Design review of a minibinder against an Asgard PCI domain-containing protein

An exposed leucine, flanked along its helix by two aspartates, sat at the centre of the site on this target, a PCI domain-containing protein from the Asgard group. The starting design was a 63-residue minibinder that covered the leucine with two helices.

Target sequence: MQERLQSELYASIATLDQLKKMFDMGVVDIKSYQRESEALAREVKHNIDDLRRVGLDVLYFLESERLPERFGDALRLLNLQRHDARSRTDGMTLEEYYDYIGLAILDVATANASKGLMGLAELIVEVVKRLPDLKNVSYSDVIESVNRVSENGLIPGIRTLAGGVKVVELRPLELRRDQADVVNLAASKGHVSVEEVMMQFKWSEDHARQVLASLVDAGMAVADIRFSTGGRYYFPGLRARDQRDGSMGSAR

Starting binder sequence: MSPRTKFFVETAKRALENVDKDLLSKALKFMGKVAIMLFEKATPEERKKIVDAEIALFKKKNK

The leucine was target L103, and the aspartates were D99 and D107. The binder surrounded L103 with F7, F8 and T11 from its first helix and M31 and V34 from its second. All structures, and every gain or loss in binding, came from computation and were not checked by experiment. Each variant was compared with the best design up to that point, called the parent.

F8M, in the first helix, was predicted to destabilize the complex greatly. The phenylalanine had rested against target L103, whereas the methionine variant could not be placed reliably on the target. A flexible chain may have been a poor substitute for a broad, rigid ring, and F8 was retained.

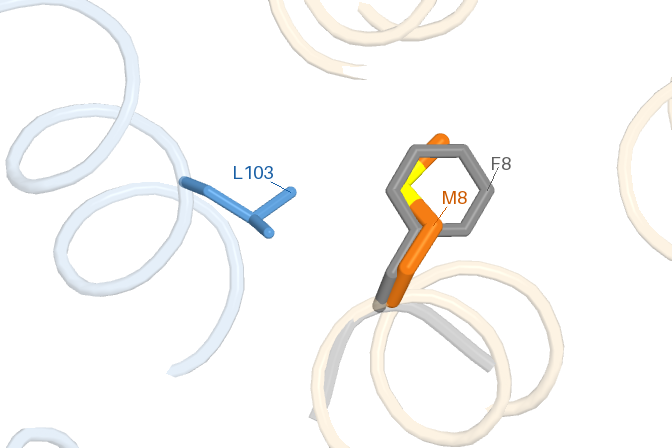
F8M is shown near target L103 with the variant laid onto the parent's pose, the old side chain in gray, the new one in orange and the target residue in blue. Dashes in these pictures mark polar contacts in a single prediction; a bond that most other predictions lack is treated as absent in the text.

E40K, in the second helix, came out ahead in the prediction. The glutamate had sat close to target E96, and the lysine replaced that likely repulsion with a salt bridge. The binder also shifted, giving its R4 an additional salt bridge to target D90. Better charge matching probably explained the gain, and this variant became the parent.

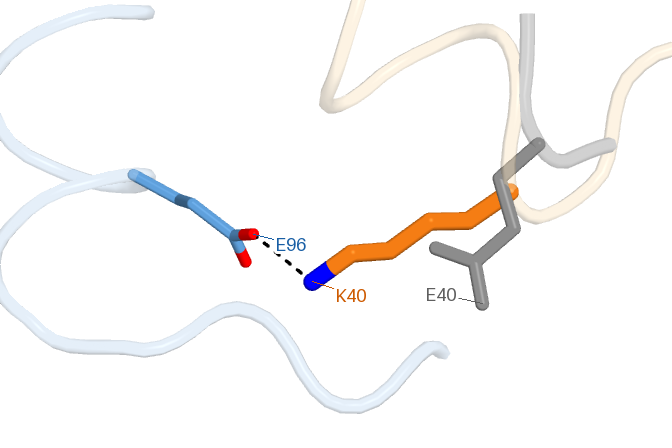
E40K is shown with target E96.

R4P, E10Q and N18K, all in the first helix, together made predicted binding much weaker. Proline 4 kept contact with target Y100 but lost the arginine's contact with M92 and its salt bridges to D90 and D133. Lysine 18 lost the asparagine's hydrogen bond to the backbone of target T110, while glutamine 10 only grazed target D107. The pose shifted, and binder R14 moved its packing from target D107 to T110 and A111. No single change could be blamed, and the parent stood.

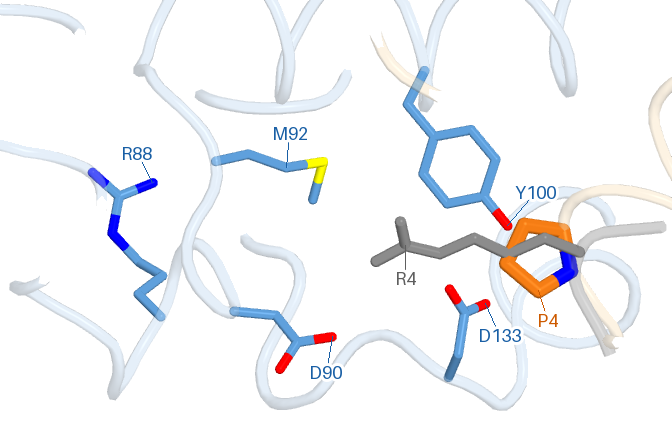
R4P is shown with target D90, M92, Y100 and D133.

With K26L in the second helix, the binder was predicted to bind far more weakly. Both side chains lay against the target loop at G153 and L154. Elsewhere, binder F30 lost contact with target N152 and binder F7 gained contact with target Y100. These small differences did not explain so large a loss. The lysine stayed.

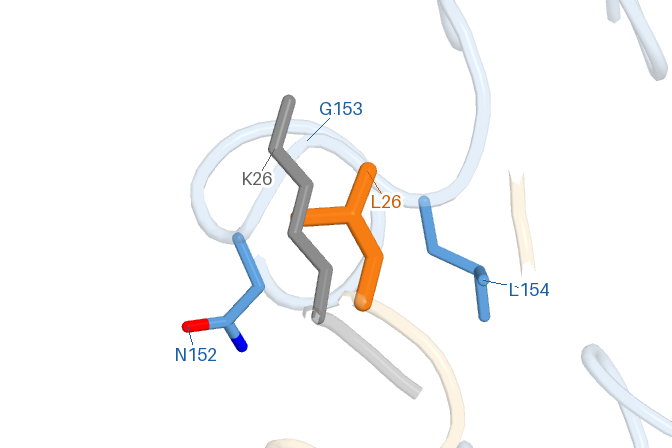
K26L is shown beside target N152, G153 and L154.

F7L was predicted to stabilize the complex. The leucine kept the ring's contacts with target L103, A104, D107 and R130, giving up only L131. Nearby, binder P3 reached target D133, and binder T11 gained contact with target L106 and a hydrogen bond to D107, although binder K26 and F30 lost some packing. The smaller side chain may have let the first helix settle more closely. The change was carried forward.

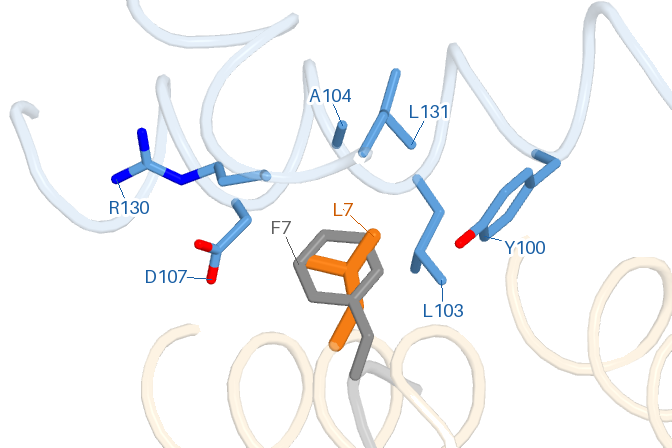
F7L is shown among target L103, A104, D107, R130 and L131.

R4P on its own left predicted binding about the same. The salt bridges to target D90 and D133 and the contact with M92 disappeared again, while the proline lay against target Y100 and D133. Exposed salt bridges often contribute little, and helices tolerate proline near their start. The parent was kept, but the result suggested that R4P alone had not caused the earlier triple variant's loss.

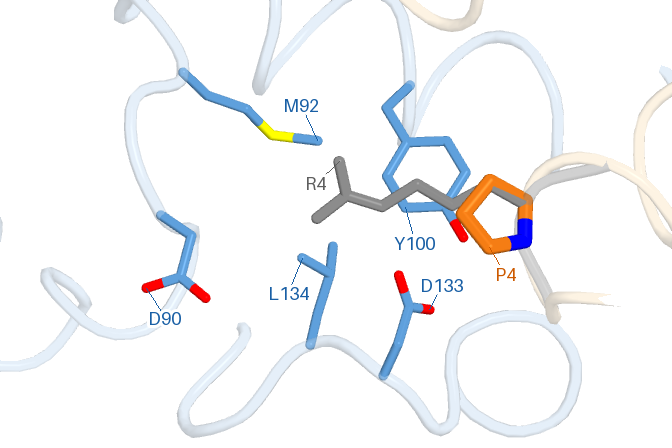
R4P is shown with target D90, M92, Y100, D133 and L134.

The combination of L7Y, F8Y and F30Y came out far behind in the prediction. Tyrosine 7 formed hydrogen bonds to the target backbone at Y100 and A104, tyrosine 8 stayed on target L103, and tyrosine 30 left L103 while bonding to the backbone of target D99. Binder T11 lost its hold on target L106 and D107, and binder R4 its salt bridge to target D133. Accommodating the hydroxyl groups may have cost more than the new bonds returned, and none of the changes was kept.

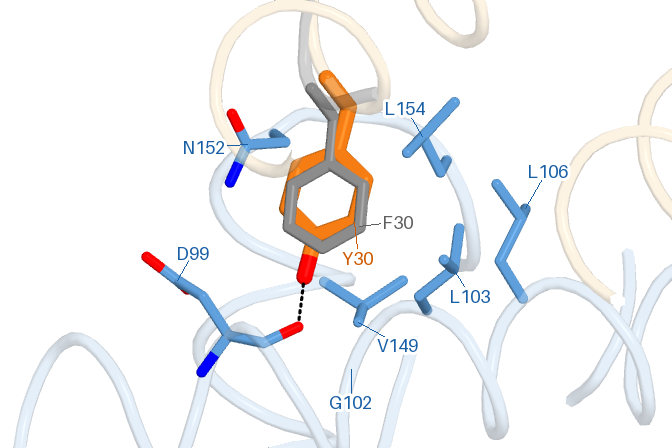
F30Y is shown with target D99, G102, L103, N152 and L154.

K33R, in the second helix, made no clear difference to predicted binding. The lysine had formed salt bridges with both target E95 and D99, while the arginine paired only with D99. A positive charge near D99 seemed sufficient, and the parent remained in place.

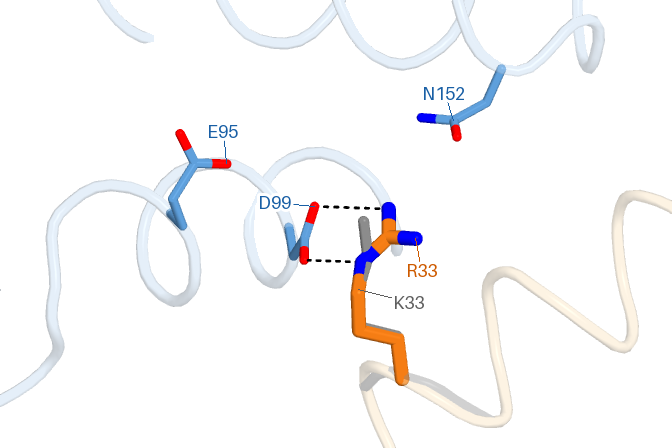
K33R is shown with target E95, D99 and N152.

A variant carrying E10Q, A15V and L16K in the first helix was predicted to bind more tightly. Glutamate 10 had hardly met target D107, whereas the neutral glutamine lay against it and formed a hydrogen bond. Alanine 15 had only brushed target T110, and the larger valine reached the hydrophobic target residue L106. Position 16 made no lasting target contact before or after. Removing a negative charge near an aspartate and adding nonpolar contact were both plausible benefits, though neither was tested separately. All three changes passed into the parent.

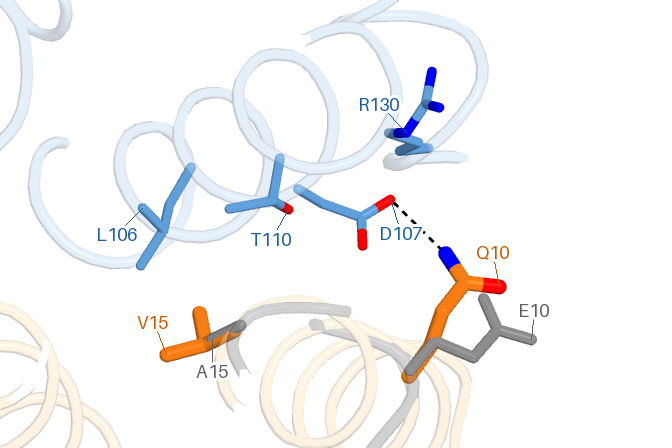
E10Q and A15V are shown with target L106, D107, T110 and R130.

Predicted binding was weaker with F30V. From the second helix, the phenylalanine had spanned target D99, G102, L103 and L154, while the valine scarcely reached N152 and L154. Binder L23 also lost contact with target L154, and binder K33 lost both salt bridges. Because glycine has no side chain, target G102 probably left a hollow that the ring could fill and valine could not. F30 was retained.

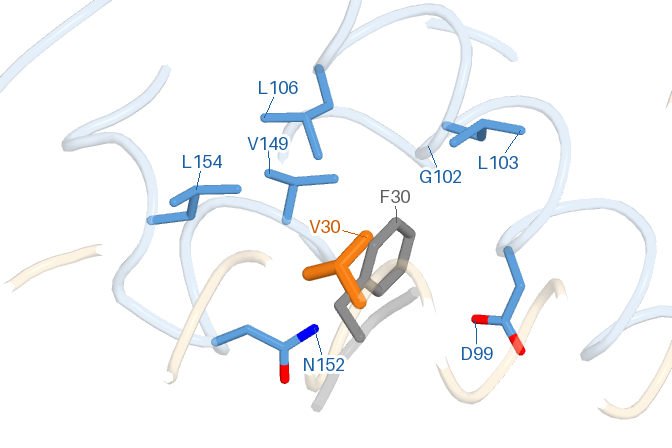
F30V is shown among target D99, G102, L103, N152 and L154.

Together, L23I, F30Y and K33E were predicted to destabilize the complex. Isoleucine 23 preserved the contact with target L154. Tyrosine 30 again bonded to the backbone of target D99 and left L103, this time touching both V149 and N152. Glutamate 33 lost the salt bridges to target E95 and D99 and found no other partner. Reversing the charge beside two acids was a likely cost, but it could not be separated from the other changes, and the variant was set aside.

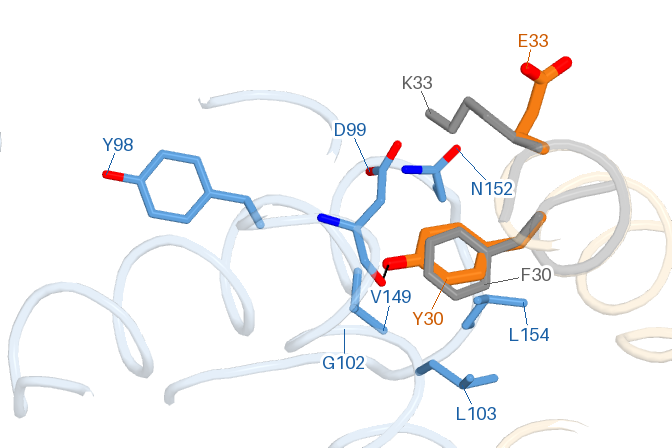
F30Y and K33E are shown with target D99, G102, L103, V149, N152 and L154.

K33Y came out behind the parent in the prediction. The tyrosine made only glancing contact with target D99 and replaced neither of the lysine's salt bridges. Taken with the tolerance for arginine, this suggested that the position needed positive charge more than bulk. The lysine was kept.

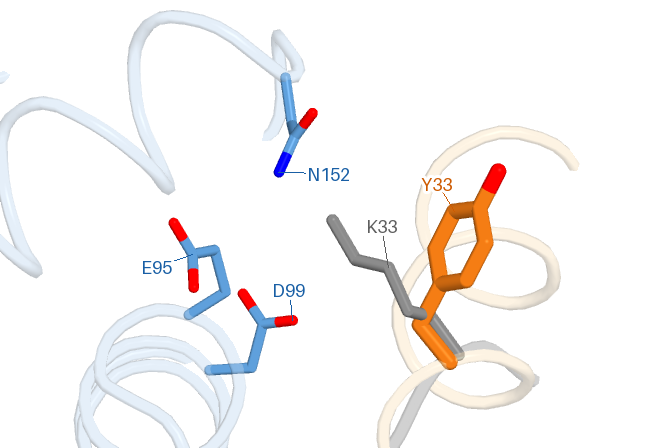
K33Y is shown with target E95, D99 and N152.

The variant with R4W, F30Q and K40N was predicted to bind much more weakly. Tryptophan 4 lay on target Y100 and D133 without the arginine's salt bridges. Glutamine 30 bonded to the backbone of target D99 and still covered G102, but lost L103 and L154. Asparagine 40 no longer reached target E96, and binder K33 lost its pairing with target E95. The combined loss of nonpolar packing and charge pairs probably outweighed a few new contacts elsewhere, and the parent stood.

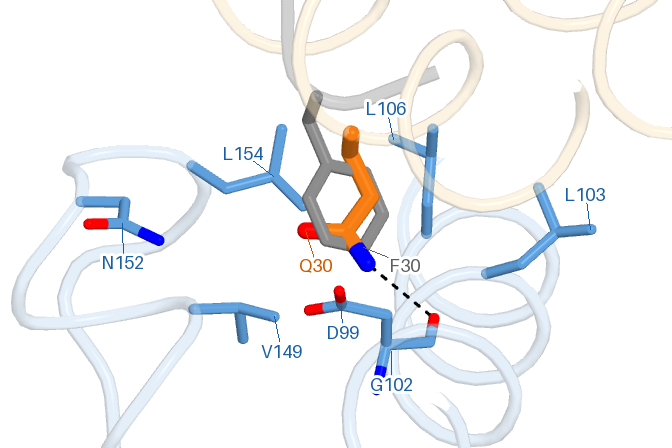
F30Q is shown with target D99, G102, L103 and L154.

K33R, repeated on the current parent, came out about level in the prediction. As before, the arginine held the salt bridge to target D99 and gave up the one to E95, and here binder F30 also touched target L106. This supported D99 as the more important partner, but the change was not adopted.

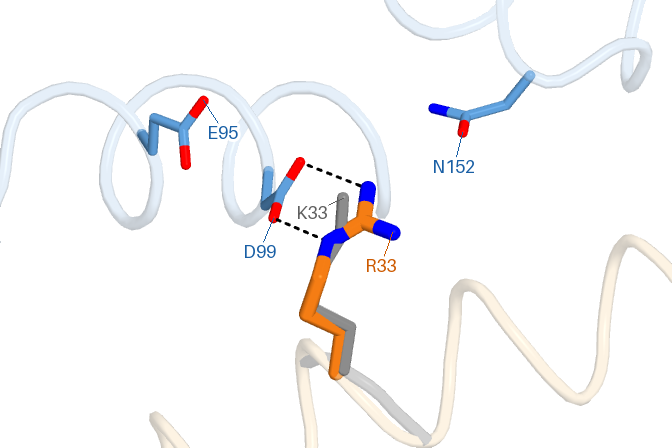
K33R is shown beside target E95, D99 and N152.

F30E was predicted to destabilize the complex severely. In place of the ring's fit against target D99, G102, L103 and L154, no dependable binding arrangement emerged. A carboxylate was presumably ill suited to a largely nonpolar hollow bordered by an aspartate, and the change was dropped.

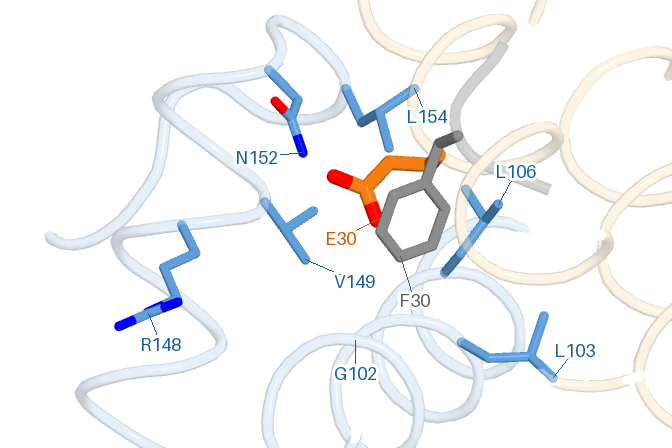
F30E is shown near target G102, L103, L106, V149 and L154, with the variant laid onto the parent's pose.

L7P made predicted binding weaker. The proline touched only target L131, abandoning L103, A104, D107 and R130, and binder Q10 and T11 both lost their hydrogen bonds to target D107. New contacts farther away, with target T110 and L154, did not compensate. Sitting deeper in the helix than position 4, this proline may have distorted the backbone as well as removing packing. The leucine stayed.

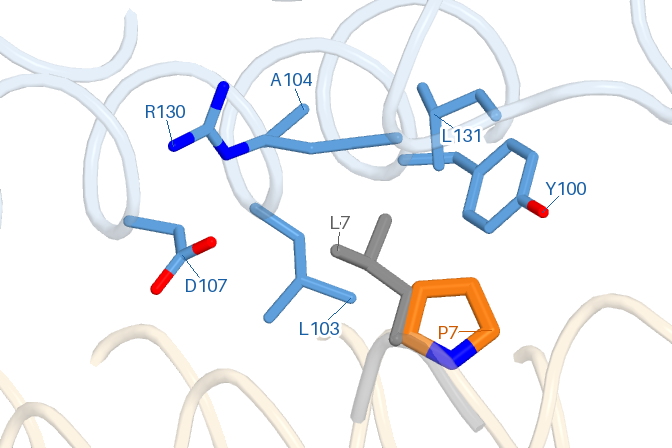
L7P is shown among target L103, A104, D107, R130 and L131.

The best design overall carried F7L, E10Q, A15V, L16K and E40K. It was predicted to bind far more tightly than the starting design, and its interface was modelled with confidence.

Final binder sequence: MSPRTKLFVQTAKRVKENVDKDLLSKALKFMGKVAIMLFKKATPEERKKIVDAEIALFKKKNK

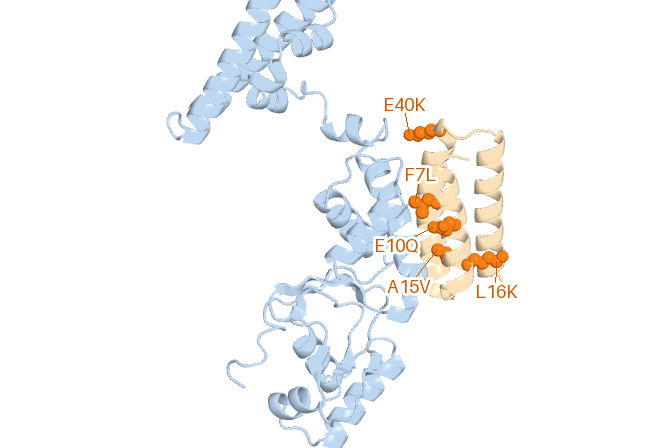
The whole final complex is shown with the target in pale blue, the binder in pale orange and the side chains that differ from the start as orange spheres.

The predictions favored a hydrophobic core over target L103 and L106, with leucine at binder position 7 and phenylalanine at 8 and 30, the latter covering target G102 and L154. Binder V15, M31 and V34 completed that core, although none was tested alone. Around it, the favored design met the target's acids with complementary groups: lysine or arginine at binder position 33 for target D99, lysine at 40 for target E96, and binder Q10, T11 and R14 around target D107. Lysine was preferred to leucine at binder position 26 for reasons the contacts left unclear, while the salt bridges from position 4 appeared dispensable. The predictions argued against methionine at binder position 8, proline at 7, small or charged residues at 30, loss of the positive charge at 33 and an acid at 40. Variants that traded core packing for hydrogen bonds to the target backbone also fell behind, though always with several changes made at once.